Designing a minibinder against archaeal SRP19

The target is the archaeal signal recognition particle 19 kDa protein, an RNA-binding component of the machinery that directs new proteins to membranes.

Target sequence: MRDHSKWVIWPEYLDARRSRKEGRRVPLNLAIPKPTIKEIIKSAKMLDLNPVYVEDKKYPKNWWASKGLVLVDKKASKEKILKMIAQKIRELRST

Starting binder, a helical protein of 86 residues: DDPEYRAVLKMALSSKKDYREFKKAFKEVLKEAREKGLSNEEVFEKLKEKLPGASSQFLNTLKIVFDMLSLEEIEEVVKEVEKQFQ

Predicted structure:
């Protein structure tokens, strides 16, 4: 029997530069402009969500960019997890 | 549910090298799985043995994929990725 133990976190879910139609899934007042994979991983680790990074290797390597998604534990609803990660990134950027 | 988890596998196979190594290994293990009625977990463990050069990150992603998708769904994604590389 399959176990769906992880939520898929795409960076665009948290991105203040995107509309909801363009993929944002958190309220604009919680969103962050250009969230990075590194920030999502760090935030998820601080929230004890055991993140797993999945790199997108389809494009030529760019030294300034990292693309992909992050898998996190289903410790709460996906919407709650997205808001928690977004808030944590905001806190990290404030320090 | 199903489309988002399919995307995880597509991303894991986004390099041609990873795709080719996975396809070859998966095809061999799947033949045995059908003959013996292996579970997804058993298939993944046998697959891991056929991917000795795979990174820990790649194998961790595949383990999660095998928890999320049926073997049939995984086959379908492999066919979709094949079209991308043609």
């Amino acid at each position: 029997m399959r176990d769906h133990s992880k939520w898929v976190i795409w960076p665009e879910y948290l991105d203040a530069r995107r509309s909801r139609k363009e993929g944002r899934r958190v309220p604009l007042n919680l969103a962050i402009p250009k969230p990075t994979i590194k920030e999502i991983i760090k935030s998820a680790k601080m929230l004890d969500l055991n993140p797993v990074y999945v790199e997108d290797k389809k494009y030529p390597k760019n030294w300034w960019a990292s693309k992909g998604l992050v898998l996190v534990d289903k410790k709460a609803s996906k919407e709650k997890i997205l808001k928690m990660i977004a808030q944590k990134i905001r806190e990290l950027r404030s320090t | 549910d199903d489309p988002e988890y399919r995307a995880v596998l597509k991303m894991a196979l986004s390099s041609k090298k990873d795709y080719r190594e996975f396809k070859k290994a998966f095809k061999e293990v799947l033949k045995e799985a059908r003959e013996k009625g292996l579970s997804n977990e058993e298939v993944f463990e046998k697959l891991k043995e056929k991917l000795p050069g795979a990174s820990s990150q790649f194998l961790n992603t595949l383990k999660i994929v095998f928890d999320m998708l049926s073997l049939e769904e995984i086959e379908e994604v492999v066919k979709e990725v094949e079209k991308q590389f043609q």

The site centres on target strands carrying Val8, Val52, Val54, Leu69 and Leu71, bordered by lysine-rich loops and by helical Tyr13 and Lys78. The binder faces it mainly with helices 1 and 4. All structures and outcomes here come from a model, and none has been measured. Each step makes substitutions in the reference, the best binder so far.

Q: Do p.Glu4Ile in helix 1 and p.Ser70Trp in a loop compromise predicted recognition of the target?

A: Yes, severely, so the starting binder remains the reference. Binder Glu4 lies against target Val8, hydrogen-bonds to Tyr13 and forms a salt bridge with Lys78, while binder Ser70 only grazes target Arg2. The variant has no reliable pose. Isoleucine cannot supply those polar bonds, though the bulky tryptophan may also matter.

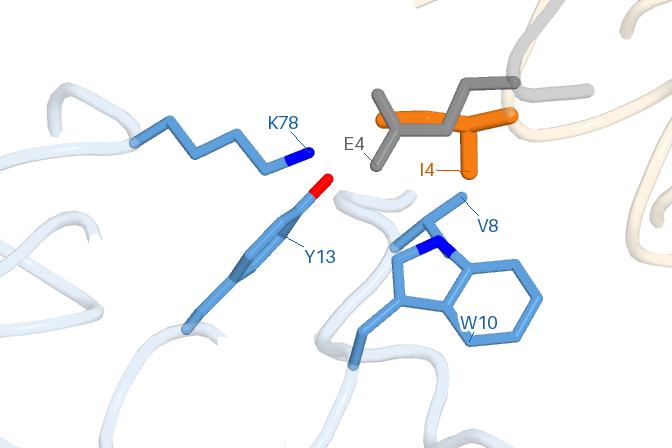
The p.Glu4Ile variant overlaid on the reference pose near target Val8, Tyr13 and Lys78, with the old side chain gray, the new one orange and target residues blue. Here and below, any dashes link polar atoms that lie close in one sampled model; the text goes by what most predictions agree on, which may be fewer bonds.

Q: Are p.Glu4Leu and, in helix 4, p.Gln57Phe harmful or helpful?

A: Very harmful, the model suggests, and both are dropped. No convincing complex emerges. Besides removing the binder's carboxylate at position 4, the pair removes Gln57's hydrogen bond to the backbone of target Tyr53, which a phenylalanine ring cannot replace.

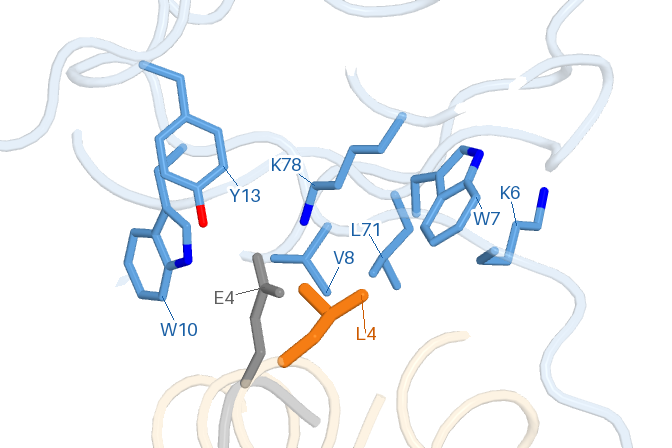
The p.Glu4Leu variant overlaid on the reference pose near target Val8, Tyr13 and Lys78.

Q: Can p.Lys23Arg in helix 2 and p.Asn60Glu in helix 4 be regarded as beneficial for engagement of the target?

A: Yes, they are predicted to be beneficial, and this becomes the reference. Binder position 23 has no lasting target contact either way. Asn60 has none either, but the longer Glu60 reaches target Val52. That may explain the gain, although neither substitution is tested alone.

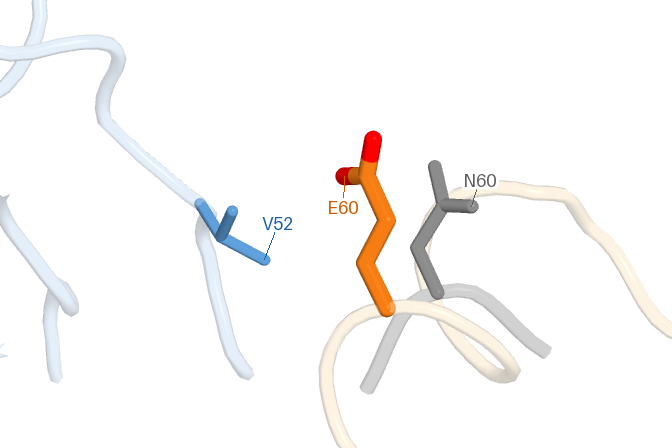
Close-up of p.Asn60Glu with target Val52.

Q: Do p.Glu4Phe and p.Glu60Leu leave binding intact?

A: No, they greatly impair predicted binding and are discarded. The model cannot place the variant confidently. Leucine might seem a natural partner for target Val52, but the pair strips the binder of acidic groups facing a lysine-rich site, including the partner of target Lys78.

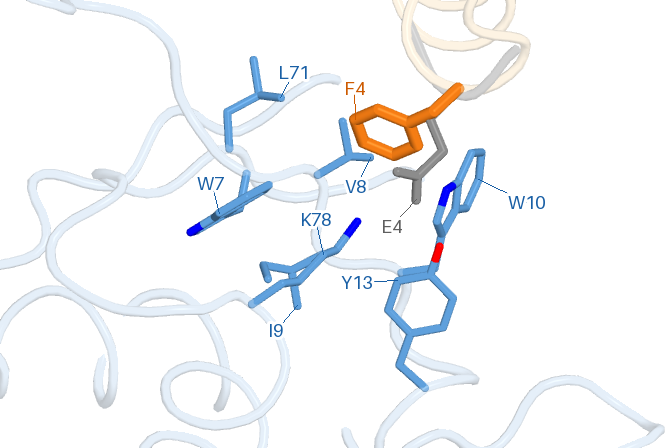
The p.Glu4Phe variant overlaid on the reference pose near target Val8, Tyr13 and Lys78.

Q: Do p.Met11Arg in helix 1 and p.Glu60Leu compromise recognition?

A: Yes, predicted recognition suffers badly, and the reference stands. Binder Met11 nestles among target Trp10, Val54, Glu55, Asp56, Gly68 and Leu69, and the variant's pose is uncertain. Burying a charge against this largely nonpolar patch is probably costly, but Leu60, shared with the previous step, could contribute.

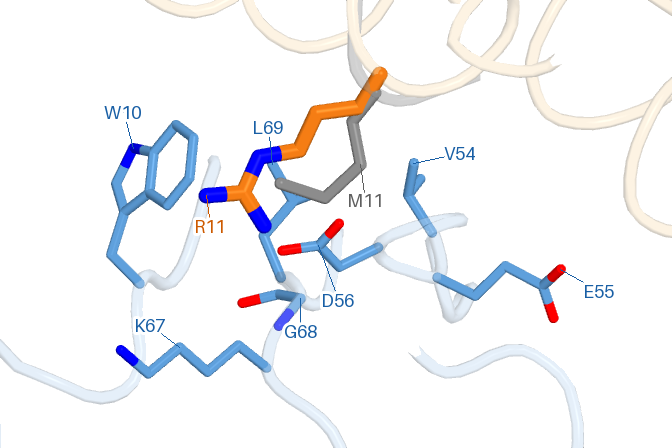
Close-up of p.Met11Arg with target Trp10, Val54, Asp56 and Leu69.

Q: Are p.Glu60Met and p.Asp67Thr, both in helix 4, harmful or helpful?

A: Harmful, by prediction, so neither is kept. Binder Met60 rests on target Val52 as glutamate does, and position 67 trades a glancing contact with target His4 and Ser5 for one with Met1. These small differences do not explain the decline, though lost negative charge might.

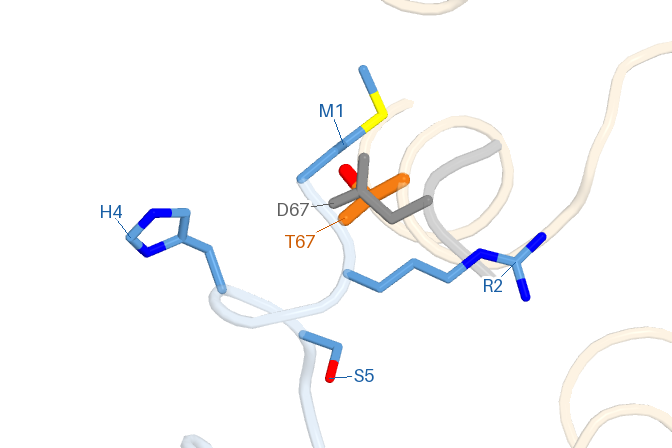
Close-up of p.Asp67Thr with target Met1, His4 and Ser5.

Q: Can p.Met11Leu and, in helix 4, p.Lys63Arg be considered beneficial?

A: Yes, the model finds them beneficial, and both enter the reference. Binder Leu11 keeps methionine's partners except target Glu55, and Arg63 reaches target His4 where lysine has no steady contact. Elsewhere, binder Glu4 gains a salt bridge with target Arg25, and binder Ile64 and Asp67 engage target Ser5, while Glu60 loosens from target Val52. The interface seems to resettle, and the credit cannot be divided.

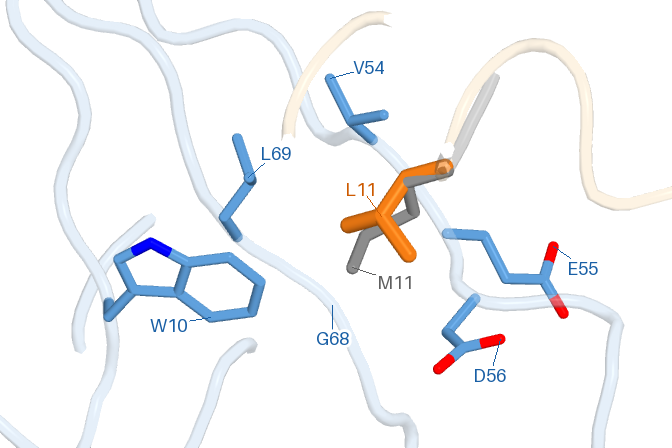
Close-up of p.Met11Leu with target Trp10, Val54, Gly68 and Leu69.

Q: Do p.Leu11Met and, in helix 4, p.Thr61Met leave binding intact?

A: No, predicted binding falls sharply, and both are rejected. No dependable pose is found. Earlier references accommodate Met11, so suspicion falls on binder position 61, where compact threonine sits against target Val54 and a longer chain may not fit.

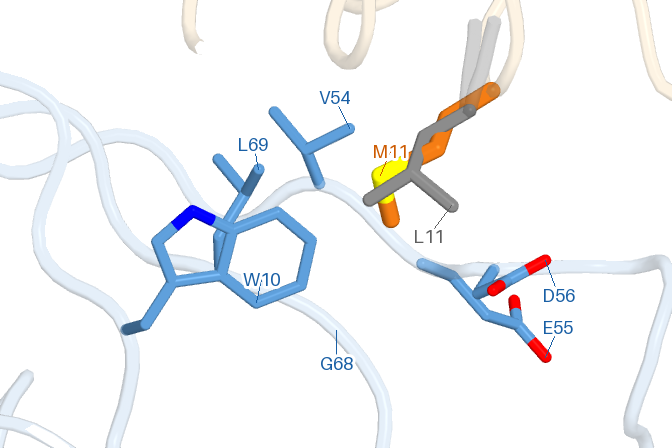
Close-up of p.Leu11Met with target Trp10, Val54, Gly68 and Leu69.

Q: Do p.Glu4Tyr and p.Glu60Gln compromise recognition?

A: Yes, heavily in the model, leaving the reference unchanged. The complex is no longer clearly defined. Binder Glu60 only brushes target Lys6 and Val52, whereas Glu4 pairs with target Arg25 and Lys78. Tyrosine can hydrogen-bond but lacks the charge, making it the likelier cause.

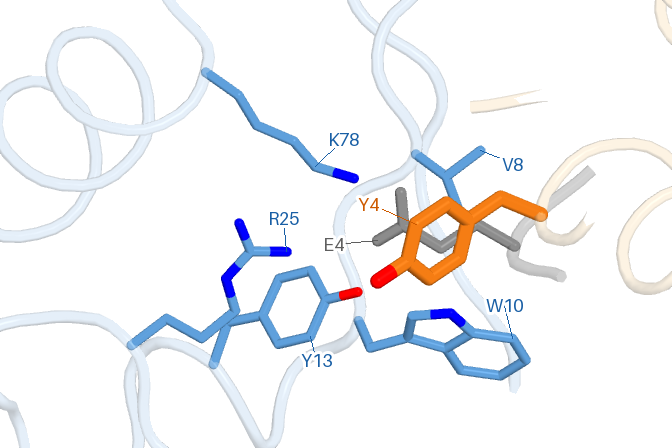
Close-up of p.Glu4Tyr with target Tyr13, Arg25 and Lys78.

Q: Are p.Glu4Arg and, in helix 2, p.Asp18Glu harmful or helpful?

A: Strongly harmful, according to the prediction, and neither is retained. The variant lacks a trustworthy pose. Binder Arg4 would face the like charges of target Arg25 and Lys78. Lengthening binder Asp18, which forms a salt bridge with target Lys57, preserves its charge and seems the milder change.

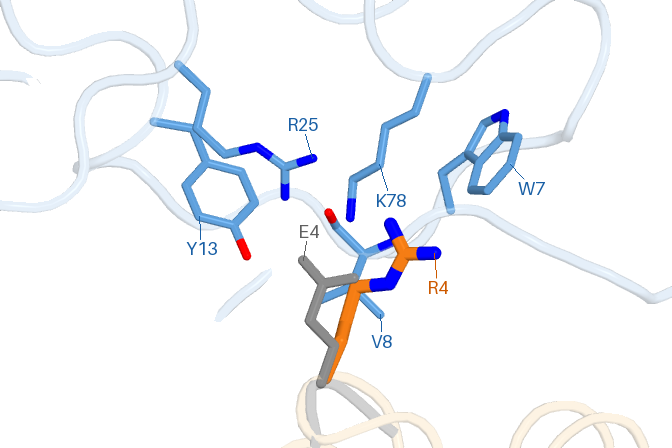
The p.Glu4Arg variant overlaid on the reference pose near target Tyr13, Arg25 and Lys78.

Q: Can p.Ile64Val and p.Asp67Leu, both in helix 4, be regarded as beneficial?

A: Yes, computed engagement improves, giving a new reference. Binder position 64 exchanges target Ser5 for Leu71 while keeping Lys6. Leu67 replaces aspartate's hydrogen bond to target Ser5 with packing, and binder Glu60 now leans on target Lys6. The smaller valine may let the helix seat better, though leucine could contribute as much.

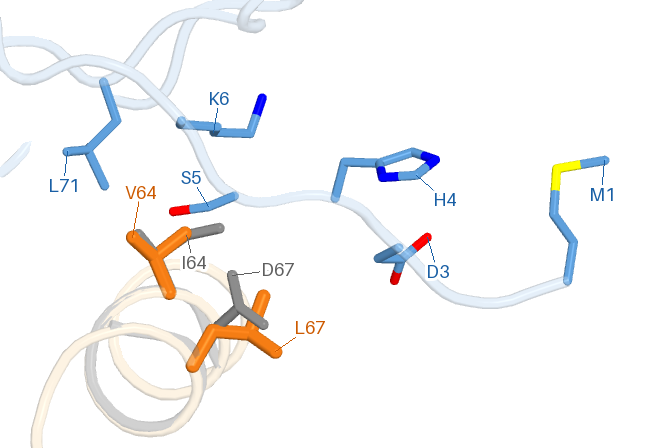
Close-up of p.Ile64Val and p.Asp67Leu with target Ser5, Lys6 and Leu71.

Q: Do p.Tyr5Leu in helix 1 and p.Met68Arg in helix 4 leave binding intact?

A: No, they impair predicted binding and are set aside. Binder Tyr5 hydrogen-bonds to the backbone of target Lys6 and presses on Val8, whereas leucine merely skims Val8. Binder Met68 rests on target Ser5, but arginine brings positive charge near target Lys74. The bridge from binder Glu4 to target Arg25 also disappears.

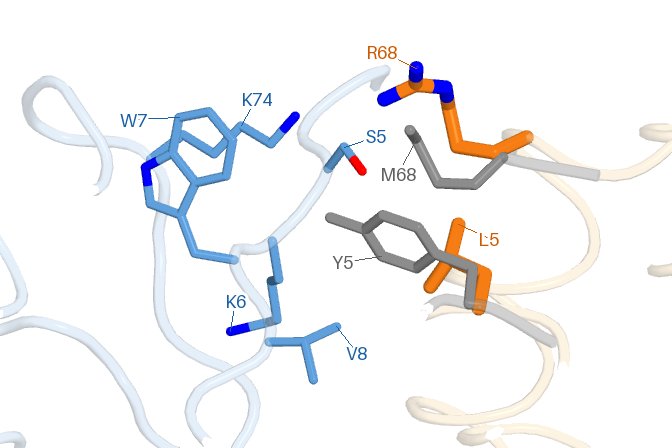
Close-up of p.Tyr5Leu and p.Met68Arg with target Ser5, Lys6, Val8 and Lys74.

Q: Do p.Glu4Pro and p.Ala12Asn, both in helix 1, compromise recognition?

A: Yes, the expected loss is large, and the reference holds. The model settles on no credible pose. Proline removes the binder's salt bridges at position 4 and constrains its backbone, while asparagine adds polar bulk where binder Ala12 just reaches target Val54.

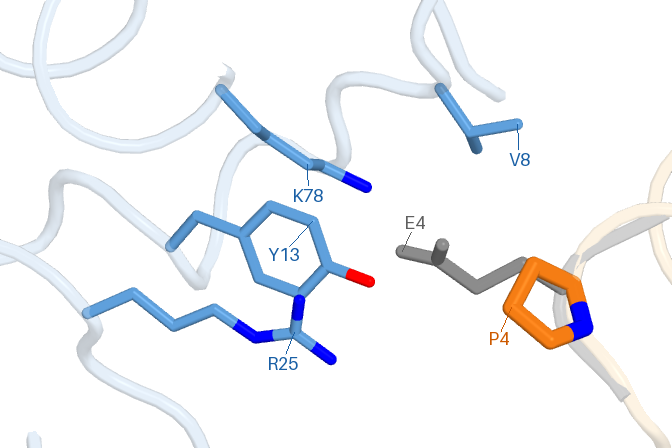
The p.Glu4Pro variant overlaid on the reference pose near target Tyr13, Arg25 and Lys78.

Q: Are p.Glu4Gln and p.Ser14Glu, both in helix 1, harmful or helpful?

A: Very harmful, as modelled, so both are abandoned. Binder Gln4 keeps target Val8 and hydrogen-bonds to Lys78, but loses the salt bridges and the Tyr13 bond. Binder Glu14 keeps serine's bond to the backbone of target Lys57 and adds contact with Lys58, yet approaches acidic Asp56. Binder Leu11, Ser15 and Glu60 also shed contacts. Lost attraction and new repulsion may both count.

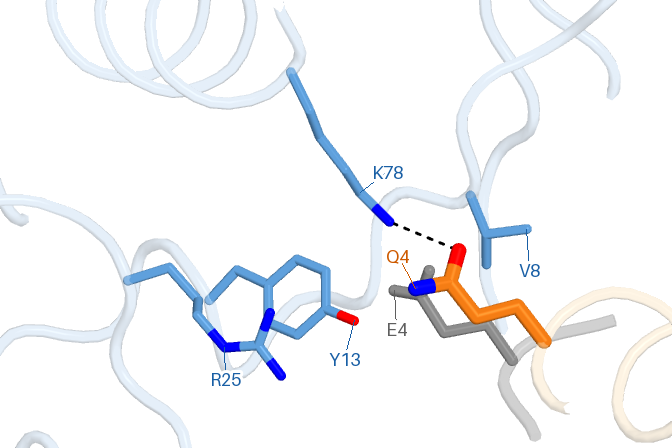
Close-up of p.Glu4Gln with target Val8, Tyr13, Arg25 and Lys78.

Q: Can p.Tyr5Asn and p.Leu11Lys be considered beneficial?

A: No, they are predicted to be highly detrimental and are not adopted. The binder's placement becomes uncertain. Asparagine is probably too short to reproduce tyrosine's contacts with target Lys6 and Val8, and lysine, like arginine earlier, would put charge against target Trp10, Val54 and Leu69.

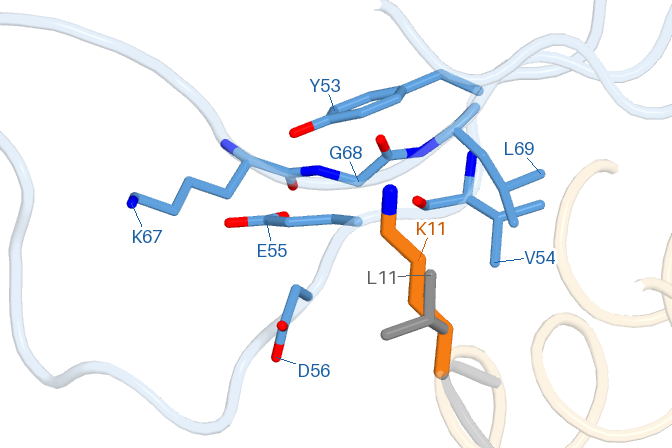
The p.Leu11Lys variant overlaid on the reference pose near target Val54, Asp56 and Leu69.

Q: Do p.Arg63Glu and p.Val64Ile leave binding intact?

A: No, modelled binding is much weaker, and the reference stays. Binder Arg63 by now hydrogen-bonds to the backbone of target His4, whereas glutamate finds no steady partner. Binder Ile64 keeps target Lys6 but loses Leu71, and binder Glu60, Leu67 and Met68 lose packing, suggesting a looser helix 4.

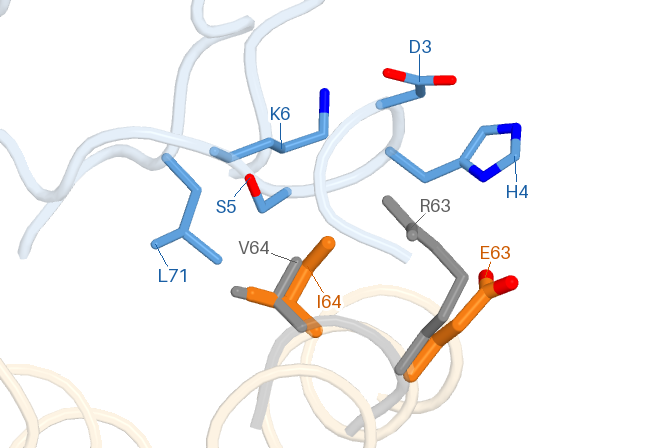
Close-up of p.Arg63Glu and p.Val64Ile with target His4, Lys6 and Leu71.

Q: Do p.Tyr5Thr and p.Arg63Ile compromise recognition?

A: Yes, predicted recognition is severely compromised, and neither is carried forward. No firm pose remains. Both short, branched side chains seem unable to replace the hydrogen bonds that binder Tyr5 and Arg63 make to the backbone of target Lys6 and His4.

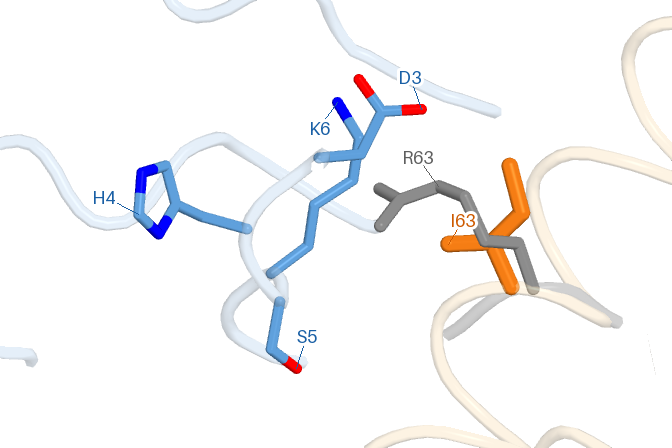
The p.Arg63Ile variant overlaid on the reference pose near target His4, Ser5 and Lys6.

The best design overall carries p.Met11Leu, p.Lys23Arg, p.Asn60Glu, p.Lys63Arg, p.Ile64Val and p.Asp67Leu. Its predicted binding is far better than the starting binder's, and its interface is confidently modelled.

Final sequence: DDPEYRAVLKLALSSKKDYREFRKAFKEVLKEAREKGLSNEEVFEKLKEKLPGASSQFLETLRVVFLMLSLEEIEEVVKEVEKQFQ

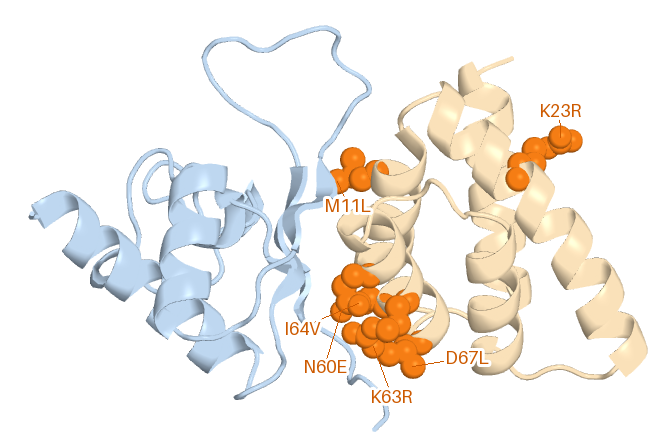
The final complex, with the target pale blue, the binder pale orange and side chains that differ from the start as orange spheres.

Because substitutions come in pairs, preferences at single positions are inferences. The predictions favor a nonpolar centre, with binder Val8 against target Val8, Leu69 and Leu71, and binder Leu11 against target Trp10, Val54 and Leu69. Along binder helix 4, they favor compact Thr61 and Val64 over the target's strands, Glu60 beside target Lys6 and Val52, and Leu67 and Met68 against target Ser5.

Around this centre, they favor acids facing the target's bases: binder Asp18 for Lys57 and, most consistently, binder Glu4 for Arg25 and Lys78. Binder Tyr5, Ser14, Gln57 and Arg63 supply hydrogen bonds to the target's backbone. The predictions argue against replacing binder Glu4 or Tyr5, burying charge at position 11, enlarging position 61, or placing like charges beside target Asp56 and Lys74.